Side-chain substitutions in a minibinder against a Micrococcaceae DUF4352 protein

A surface built from loops and short helical stretches, where tyrosine rings lie among amides, carboxylates and exposed backbone, poses an awkward chemical problem. A binder must cover the nonpolar patches while compensating polar groups for the water they lose. The site considered here, on a DUF4352 domain-containing protein from Micrococcaceae, was of this kind. All structures and binding outcomes were estimated by computation, and none was measured.

Target sequence: MKYKRSLSALALMASLGLSLSACGGSPSAAATSPNVESLAPSTPSPSASPEVKKSPRGNIIKALAQPATITDLTANKPLVTFTVNSIKANVPCTGPYPDPVENGHIVVLDVTIQTTPDLARTDGGYDSFDMNATMFKFVGANGTTFNGNLGTQAAYSCLPDEQQIGVNGKGVGPGEKVKGKIAIDVPATKGTLIFKSYLTSGSSGWEWAF

Starting binder sequence: DELKQKTKNFKKWVRIMLQAHFDKAVAEFKAAAAKLDFSGATKVDEFEVRSFASGRTVTAQIWVDKDGNLVFVVKQ

Predicted starting complex, target first:
Amino acid sequence: MKYKRSLSALALMASLGLSLSACGGSPSAAATSPNVESLAPSTPSPSASPEVKKSPRGNIIKALAQPATITDLTANKPLVTFTVNSIKANVPCTGPYPDPVENGHIVVLDVTIQTTPDLARTDGGYDSFDMNATMFKFVGANGTTFNGNLGTQAAYSCLPDEQQIGVNGKGVGPGEKVKGKIAIDVPATKGTLIFKSYLTSGSSGWEWAF
Amino acid sequence: DELKQKTKNFKKWVRIMLQAHFDKAVAEFKAAAAKLDFSGATKVDEFEVRSFASGRTVTAQIWVDKDGNLVFVVKQ
Repeated sequence: MKYKRSLSALALMASLGLSLSACGGSPSAAATSPNVESLAPSTPSPSASPEVKKSPRGNIIKALAQPATITDLTANKPLVTFTVNSIKANVPCTGPYPDPVENGHIVVLDVTIQTTPDLARTDGGYDSFDMNATMFKFVGANGTTFNGNLGTQAAYSCLPDEQQIGVNGKGVGPGEKVKGKIAIDVPATKGTLIFKSYLTSGSSGWEWAF
Repeated sequence: DELKQKTKNFKKWVRIMLQAHFDKAVAEFKAAAAKLDFSGATKVDEFEVRSFASGRTVTAQIWVDKDGNLVFVVKQ
């Protein structure tokens, strides 16, 4: 046979042991789940707690490109990290045969989602994270919540399938990373989007202004 | 080609809509399906929808009716 494709990339770099002297610079504590430190009321010189800003609605306020996390607080194990990298308002639809926009405008989120193996469940229930237009609410710039559905047919037909997250309806499984777009059918080109996951209890979610 | 792409778009929406309202939507669409006349209609897809919240499944079907409209029904 002519040759075989063997990738012999055995570049063994001898890593000399770095003996860590543990003097001086102590590592800071890692970031924790939102709001864990709210139970420590003492005098406060400690502005050292993680900065978790909440809106008057009780949602966690996120900046663009700032990660959000879902943690199993009982097991203390991370399940999902998701990031809204950008929000583009008033986007024209480029998919094949798009449905008419119903609420007025399409807003497109560019997102990254990463799940851990701990998202899996042992009893055969479900083991996925989904982020789609029906899981959002819209609050207008005047503070009024829109009562309509943001997950219209237009939201799912507006963009080509290869650009969208979750077009097959299965969500993101354990130990996966996906990047893509979410189109949302909204009544205005400015306001606040609020996301609530079915993986979290209570009424709190995450929100982004645009 | 157009019908194929429109069916694909409709399927995406059906999956999400059934997720958002799983138990209520399933009951309503089963009842509605029992009343429909499928004369001249063609089934163009059939697939399972699994609830993210409960892990329960149903079967959805997509049909094109005699007028060319996309409709869906739930079995179970």

The binder had 76 residues, so higher residue numbers always belong to the target; lower-numbered target residues are identified as such. In the starting model, the binder's first helix ran from target Pro96 and Tyr97 past Tyr156 to Asn132 and Thr134, while binder Arg50 and Phe52 formed a second patch. Each mutant was made from the running best and compared with it.

Against the running best, the Trp13Leu + Gly55Thr mutant lost on predicted affinity. Binder Trp13, in the first helix, had rested against target Gln153 and Tyr156 and hydrogen-bonded to the Gly151 backbone. Leucine kept the packing but not the bond, and the binder shifted. Position 55, in the second strand, had no lasting contact in either form. Loss of the broad aromatic ring was a plausible cause, although the mutations were not separated.

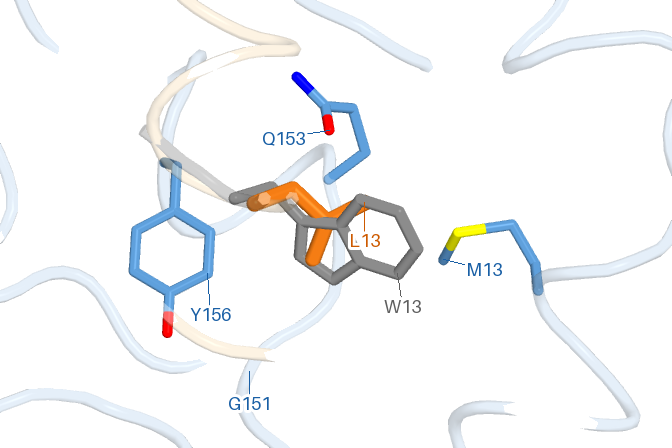
Trp13Leu near target Gly151, Gln153 and Tyr156, with the old binder laid onto the new pose, the old side chain gray, the new one orange and target residues blue. Here and below, any dashes link polar atoms that lie close in one sampled model; the text counts only contacts that most of the models share.

The Asn9Glu + Phe10Tyr mutant showed far poorer predicted binding. In the first helix, Asn9 had hydrogen-bonded to the backbone of target Pro96 and Tyr97, and Phe10 had leaned on Gln153. The mutant could not be placed reliably, so its contacts were unknown. A longer, charged side chain may have suited that backbone badly, but the added tyrosine hydroxyl could also have contributed.

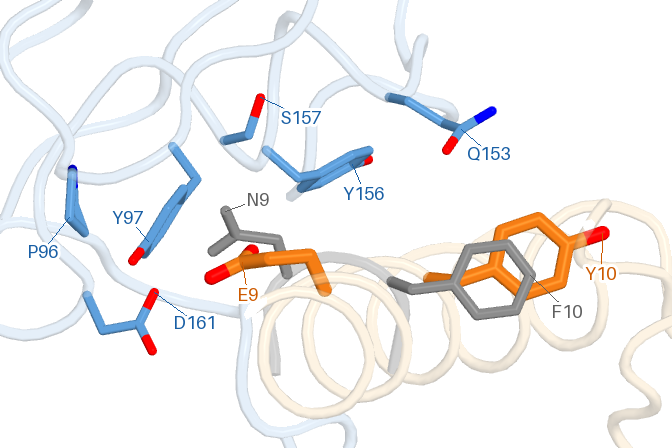
Asn9Glu + Phe10Tyr with target Pro96, Tyr97, Gln153 and Ser157.

The Lys6Gly + Arg15His mutant was expected to bind far more weakly than the running best. Binder Lys6 had lain against target Tyr97 and Arg15 against Gly169, and no dependable arrangement emerged after their replacement. Glycine tends to destabilize helices, and histidine is shorter than arginine and mostly uncharged, so either change to the first helix might have mattered.

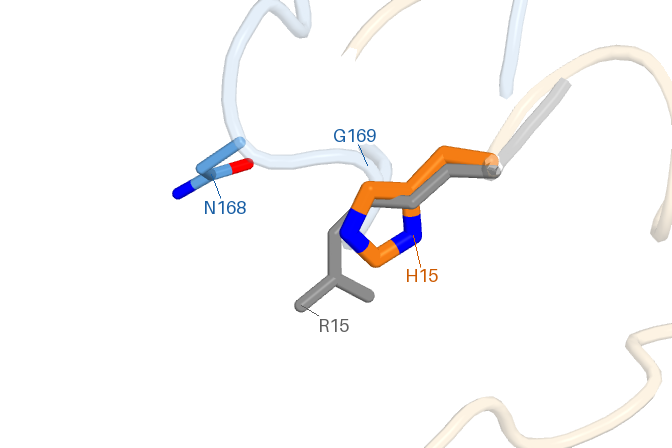
Arg15His near target Asn168 and Gly169, with the mutant laid onto the earlier design's pose.

Under Lys12Arg, modelled binding to the target was essentially unaffected. At this first-helix position, arginine reproduced the lysine's hydrogen bond to the target Tyr156 backbone, its packing against Tyr156 and Val167, and its salt bridge with Asp161. The two cations appeared interchangeable in this setting, and lysine stayed.

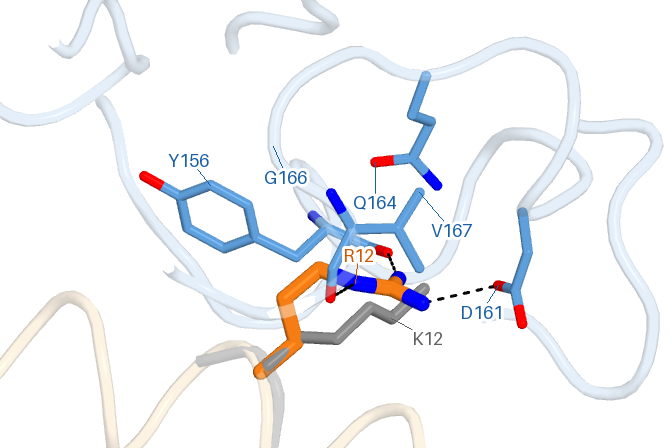
Lys12Arg among target Tyr156, Asp161 and Val167, with the old binder laid onto the new pose.

Against the running best, the Arg15Leu + Ala53Phe mutant tied on computed affinity. Leucine only grazed target Asn168 and Gly169, whereas arginine had packed against the latter. In a binder loop, Phe53 settled against target Tyr126, which alanine had scarcely reached. A loss may have offset a gain, or neither mattered much.

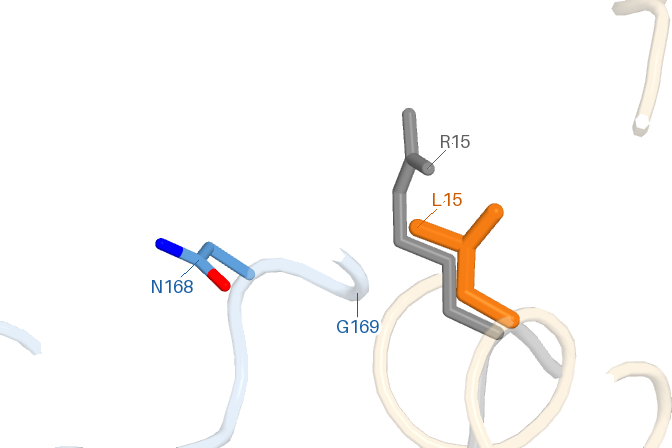
Arg15Leu beside target Asn168 and Gly169.

The Glu2Leu + Trp13Arg mutant showed much poorer modelled binding. Binder Glu2, near the start of the first helix, had touched target Tyr97, while Trp13 had covered Gln153 and Tyr156. No trustworthy complex was obtained. Exchanging an aromatic ring for a flexible cation seemed the likelier cause, in keeping with the leucine result at position 13, but Glu2Leu could not be excluded.

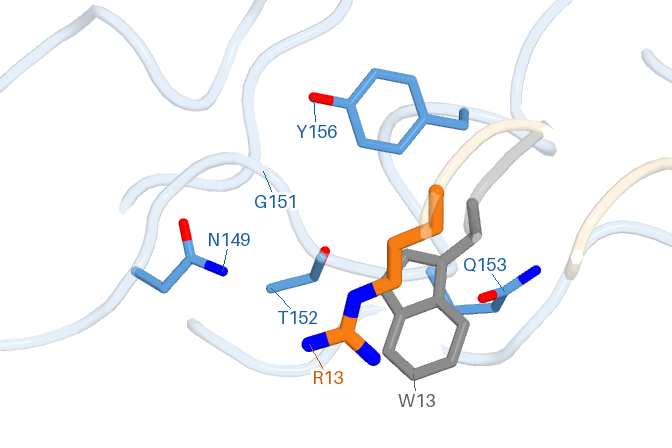
Trp13Arg with target Gly151, Thr152, Gln153 and Tyr156.

The Ile16Asp mutant was predicted to bind more strongly than the running best. Isoleucine, in the first helix, had sat against target Asn132, Thr134 and Tyr156. Aspartate kept contact with Asn132 and Tyr156 and added a hydrogen bond to the tyrosine, suggesting that this polar patch preferred an acceptor to a hydrocarbon. The binder also moved, giving up bonds to the target backbone while its Gln5 bonded to Asp161 and its Lys6 paired with Asp99. Ile16Asp was carried forward.

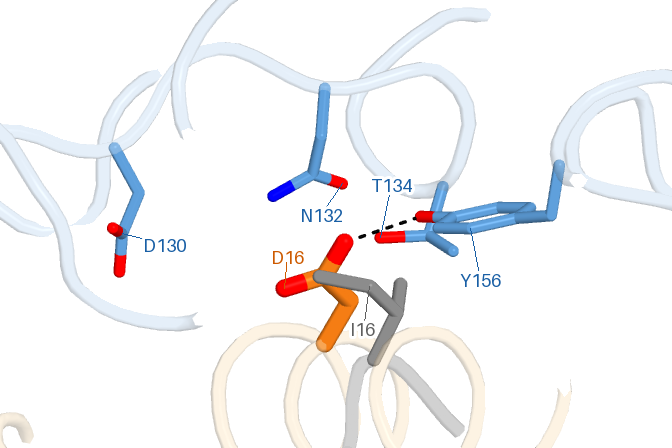
Ile16Asp among target Asp130, Asn132, Thr134 and Tyr156.

Under Lys12Arg + Lys24Glu, predicted binding was better. Binder Lys12 had by now been hydrogen-bonding to target Gln164 and the Ile165 backbone. Arginine retained Gln164, bonded instead to the backbone of Tyr156 and Gly166, and added packing against Val167. Position 24, in the second helix, made no persistent contact. The branched guanidinium may have suited the pose adopted with Asp16, but arginine alone had tied earlier, so the credit remained unassigned. Both mutations were kept.

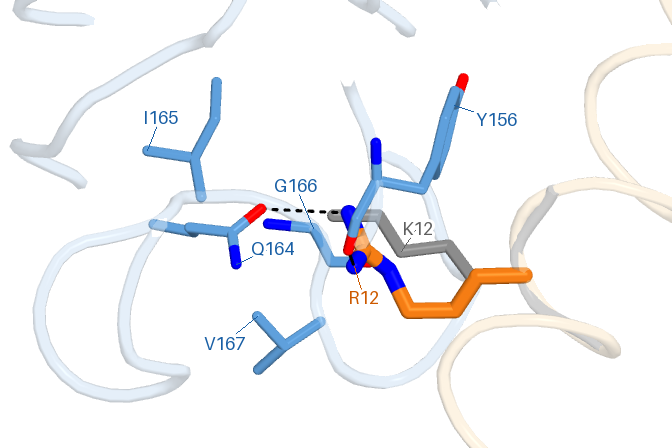
Lys12Arg near target Tyr156, Gln164, Gly166 and Val167, with the old binder laid onto the new pose.

Against the running best, the Phe72Pro mutant won on predicted affinity. Neither residue at this third-strand position steadily touched the target, so local contacts did not explain the result. The pose changed, and binder Arg15 gained a salt bridge with target Asp130 amid other exchanges. Proline usually disturbs strands, which made this presumably indirect benefit hard to generalize. The mutant became the running best.

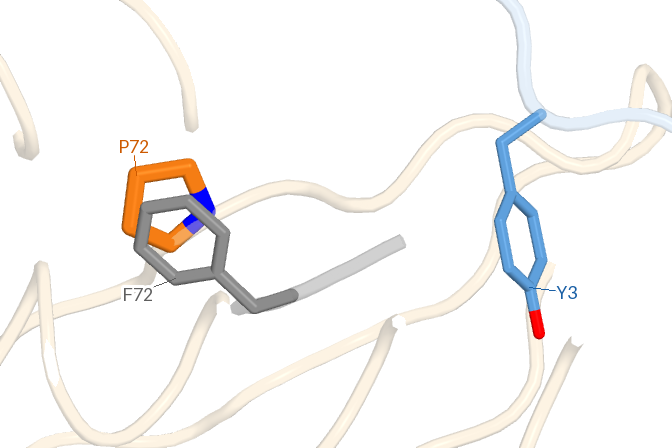
Phe72Pro shown with target Tyr3.

The Arg15Lys + Glu28Trp mutant showed about the same computed binding. Lysine traded the salt bridge with target Asp130 for packing and a backbone hydrogen bond at Gly169. In the second helix, Trp28 reached target Leu7 and Leu10, where glutamate had had no regular partner. The added hydrophobic contact came with no net advantage, and neither mutation was retained.

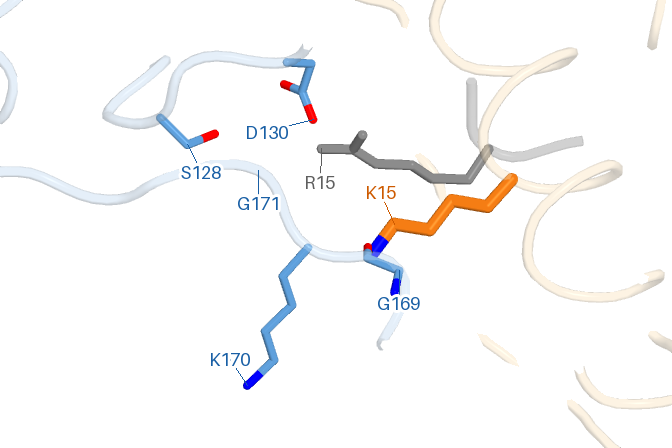
Arg15Lys near target Asp130, Gly169 and Lys170.

The Phe52Tyr mutant was expected to bind on par with the running best. Phenylalanine in this binder loop had lain against target Tyr126 and Tyr198. Tyrosine preserved both contacts and hydrogen-bonded to Ser128, perhaps recovering only what it cost to strip water from the new hydroxyl.

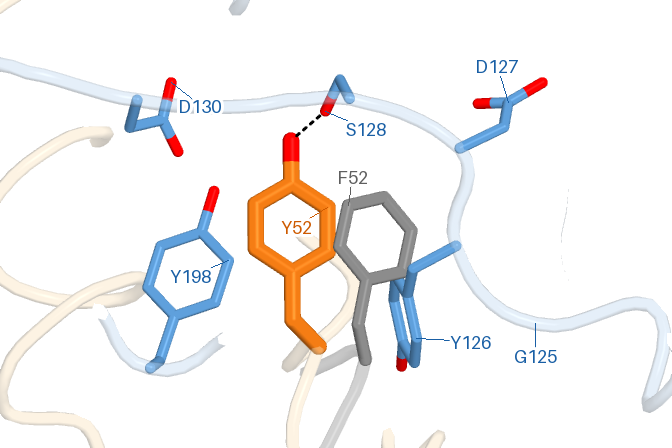
Phe52Tyr with target Tyr126, Ser128 and Tyr198.

Under Lys35Gly + Phe52Tyr, predicted binding was little changed. Position 35, in the second helix, had no stable target partner before or after. Tyr52 kept the aromatic packing and added hydrogen bonds with target Tyr126, Asp127 and Ser128, but binder Asp16 lost its bond to Asn132 and Asn9 left Tyr156. Gains at the loop may have been cancelled along the first helix.

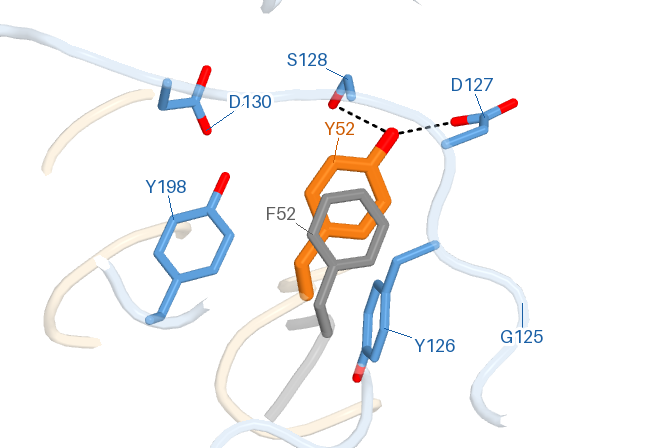
Phe52Tyr beside target Tyr126, Asp127, Ser128 and Tyr198.

Against the running best, the Glu2Phe + Asn69Gly mutant tied on modelled affinity. Phenylalanine touched target Tyr97, as glutamate had, and also reached target Tyr3. Position 69, in the third strand, went from no lasting contact to brushing target Ser6. These peripheral additions apparently counted for little, and the running best stood.

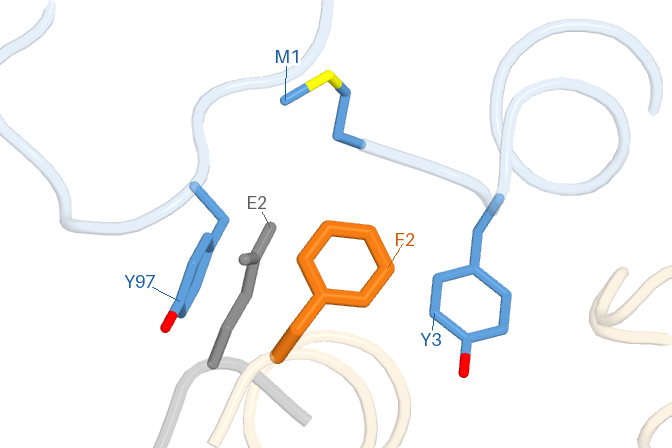
Glu2Phe with target Met1, Tyr3 and Tyr97.

The Phe10Ser mutant showed poorer predicted binding. Serine did not maintain the ring's contact with target Gln153. As the binder shifted, its Asn9 left Tyr156, Arg12 lost its bond to the Gly166 backbone, and Arg15 parted from Asp130. The bulky phenylalanine may therefore have helped to seat the whole first helix, beyond making its own contact.

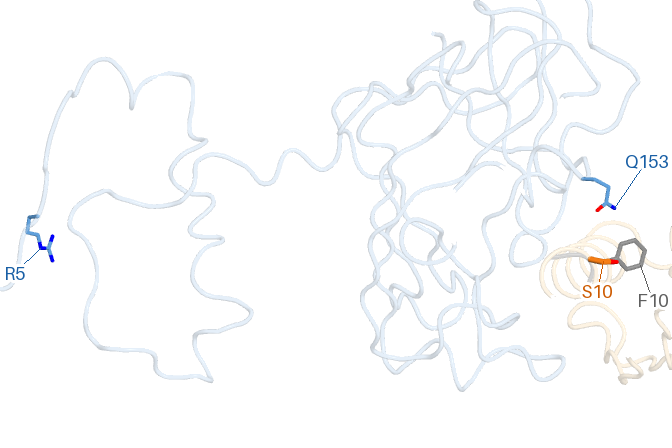
Phe10Ser near target Arg5 and Gln153.

The Glu2Ile + Arg12Gln mutant was predicted to bind about as well as the running best. Isoleucine maintained the contact with target Tyr97. Glutamine dropped arginine's bond to Gln164, but still lay against Tyr156 and Val167 and bonded to the backbone of Gly166 and now Gly169. This suggested that a long hydrogen-bond donor could serve at binder position 12 without a charge. Neither mutation was adopted.

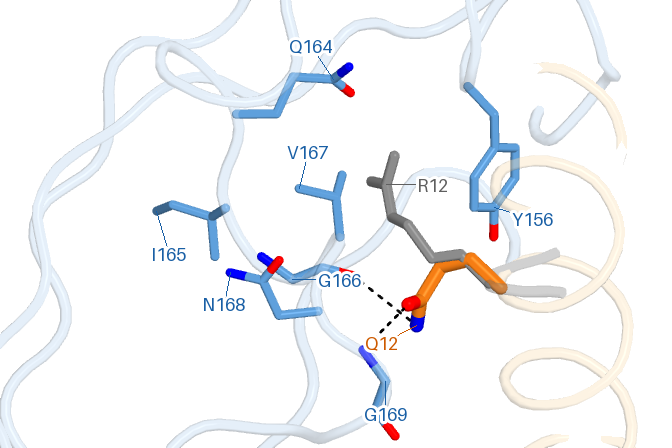
Arg12Gln among target Tyr156, Gln164, Gly166, Val167 and Gly169.

Under Ala20Thr + Gly68Met, computed binding was better. Alanine, late in the first helix, had only skimmed target Thr134 and Met135. Threonine, which offers both a methyl and a hydroxyl, packed against them and hydrogen-bonded to Thr134. Position 68, in the third strand, formed no steady contact either way. Thr20 was thus the more plausible contributor, though it was not tested alone. Both mutations were carried forward.

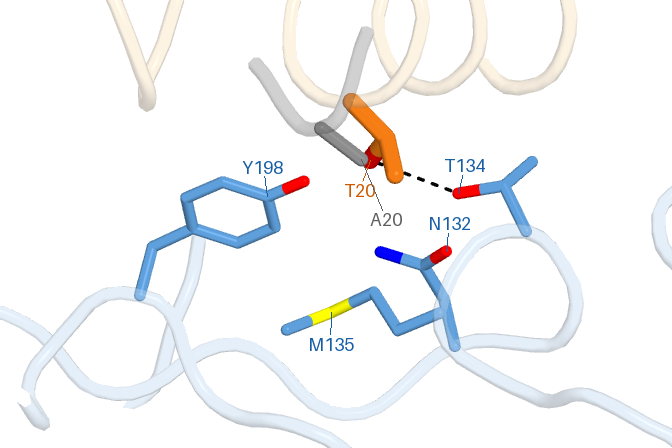
Ala20Thr beside target Asn132, Thr134, Met135 and Tyr198.

Against the running best, the Trp13Tyr mutant tied on predicted affinity. Tyrosine lacked tryptophan's hydrogen bond to the target Gly151 backbone, but rested against that residue and still covered Thr152, Gln153 and Tyr156. Together with the leucine and arginine mutants, this implied that an aromatic face mattered more here than the bond. Tryptophan stayed.

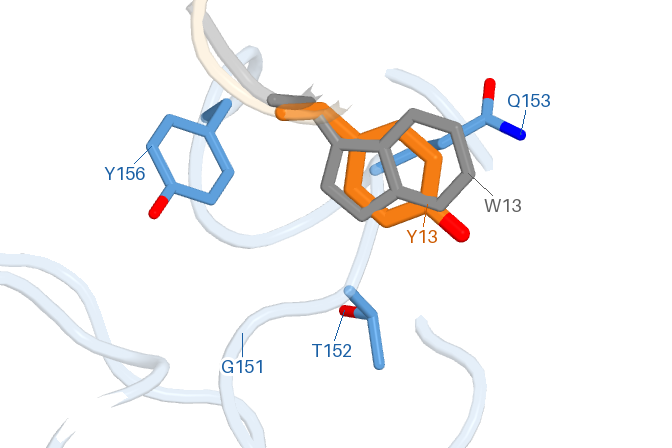
Trp13Tyr with target Gly151, Thr152, Gln153 and Tyr156.

The Phe52Tyr mutant, now made in the background containing Thr20, showed essentially unchanged modelled binding. The ring remained against target Tyr126 and Tyr198 and exchanged Asp130 for Met135, while a backbone hydrogen bond with Tyr126 disappeared. The hydroxyl again seemed dispensable, and phenylalanine was retained.

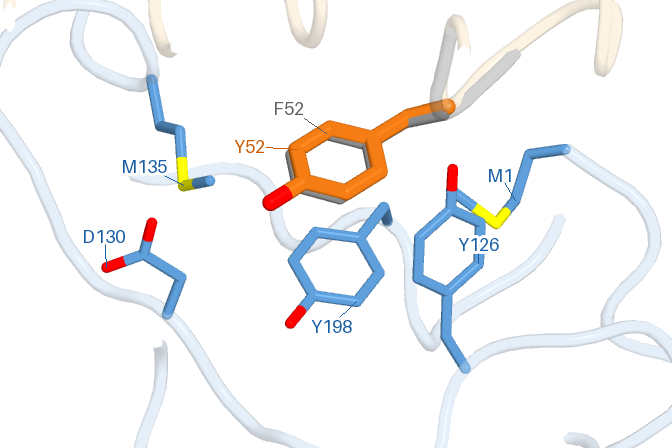
Phe52Tyr near target Tyr126, Asp130, Met135 and Tyr198.

The best design overall carried Lys12Arg + Ile16Asp + Ala20Thr + Lys24Glu + Gly68Met + Phe72Pro. It was predicted to bind far better than the start, and its interface was modelled with confidence.

Final binder sequence: DELKQKTKNFKRWVRDMLQTHFDEAVAEFKAAAAKLDFSGATKVDEFEVRSFASGRTVTAQIWVDKDMNLVPVVKQ

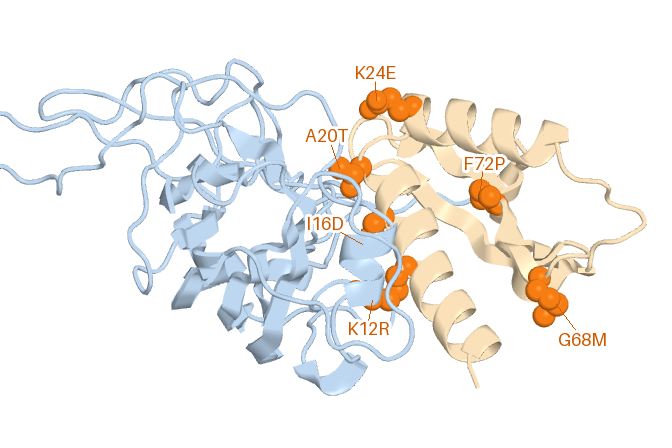
The whole final complex, with the target pale blue, the binder pale orange and side chains that differ from the start as orange spheres.

The predictions favored an interface carried by the binder's first helix, with aromatic residues at its center and polar partners around them. They preferred phenylalanine at position 10, beside target Gln153, and tryptophan or tyrosine at 13, over Gln153 and Tyr156. Aspartate suited position 16, where it finally hydrogen-bonded to Asn132 and Tyr156. Paired mutations supported, less directly, threonine at 20 against Thr134 and Met135, and a long donor such as arginine or glutamine at 12. Outside the helix, either phenylalanine or tyrosine at 52 served against Tyr126 and Tyr198. Positions 2 and 15 tolerated several side chains, and proline at 72 was favored without a direct contact to explain it.

The predictions argued against serine at position 10, nonaromatic residues at 13, and the combinations Asn9Glu + Phe10Tyr and Lys6Gly + Arg15His. Extra contacts at the periphery brought no computed gain. What the models favored was keeping the helix's aromatic center intact while matching the target's Asn132, Thr134 and Tyr156 with short side chains able to form hydrogen bonds.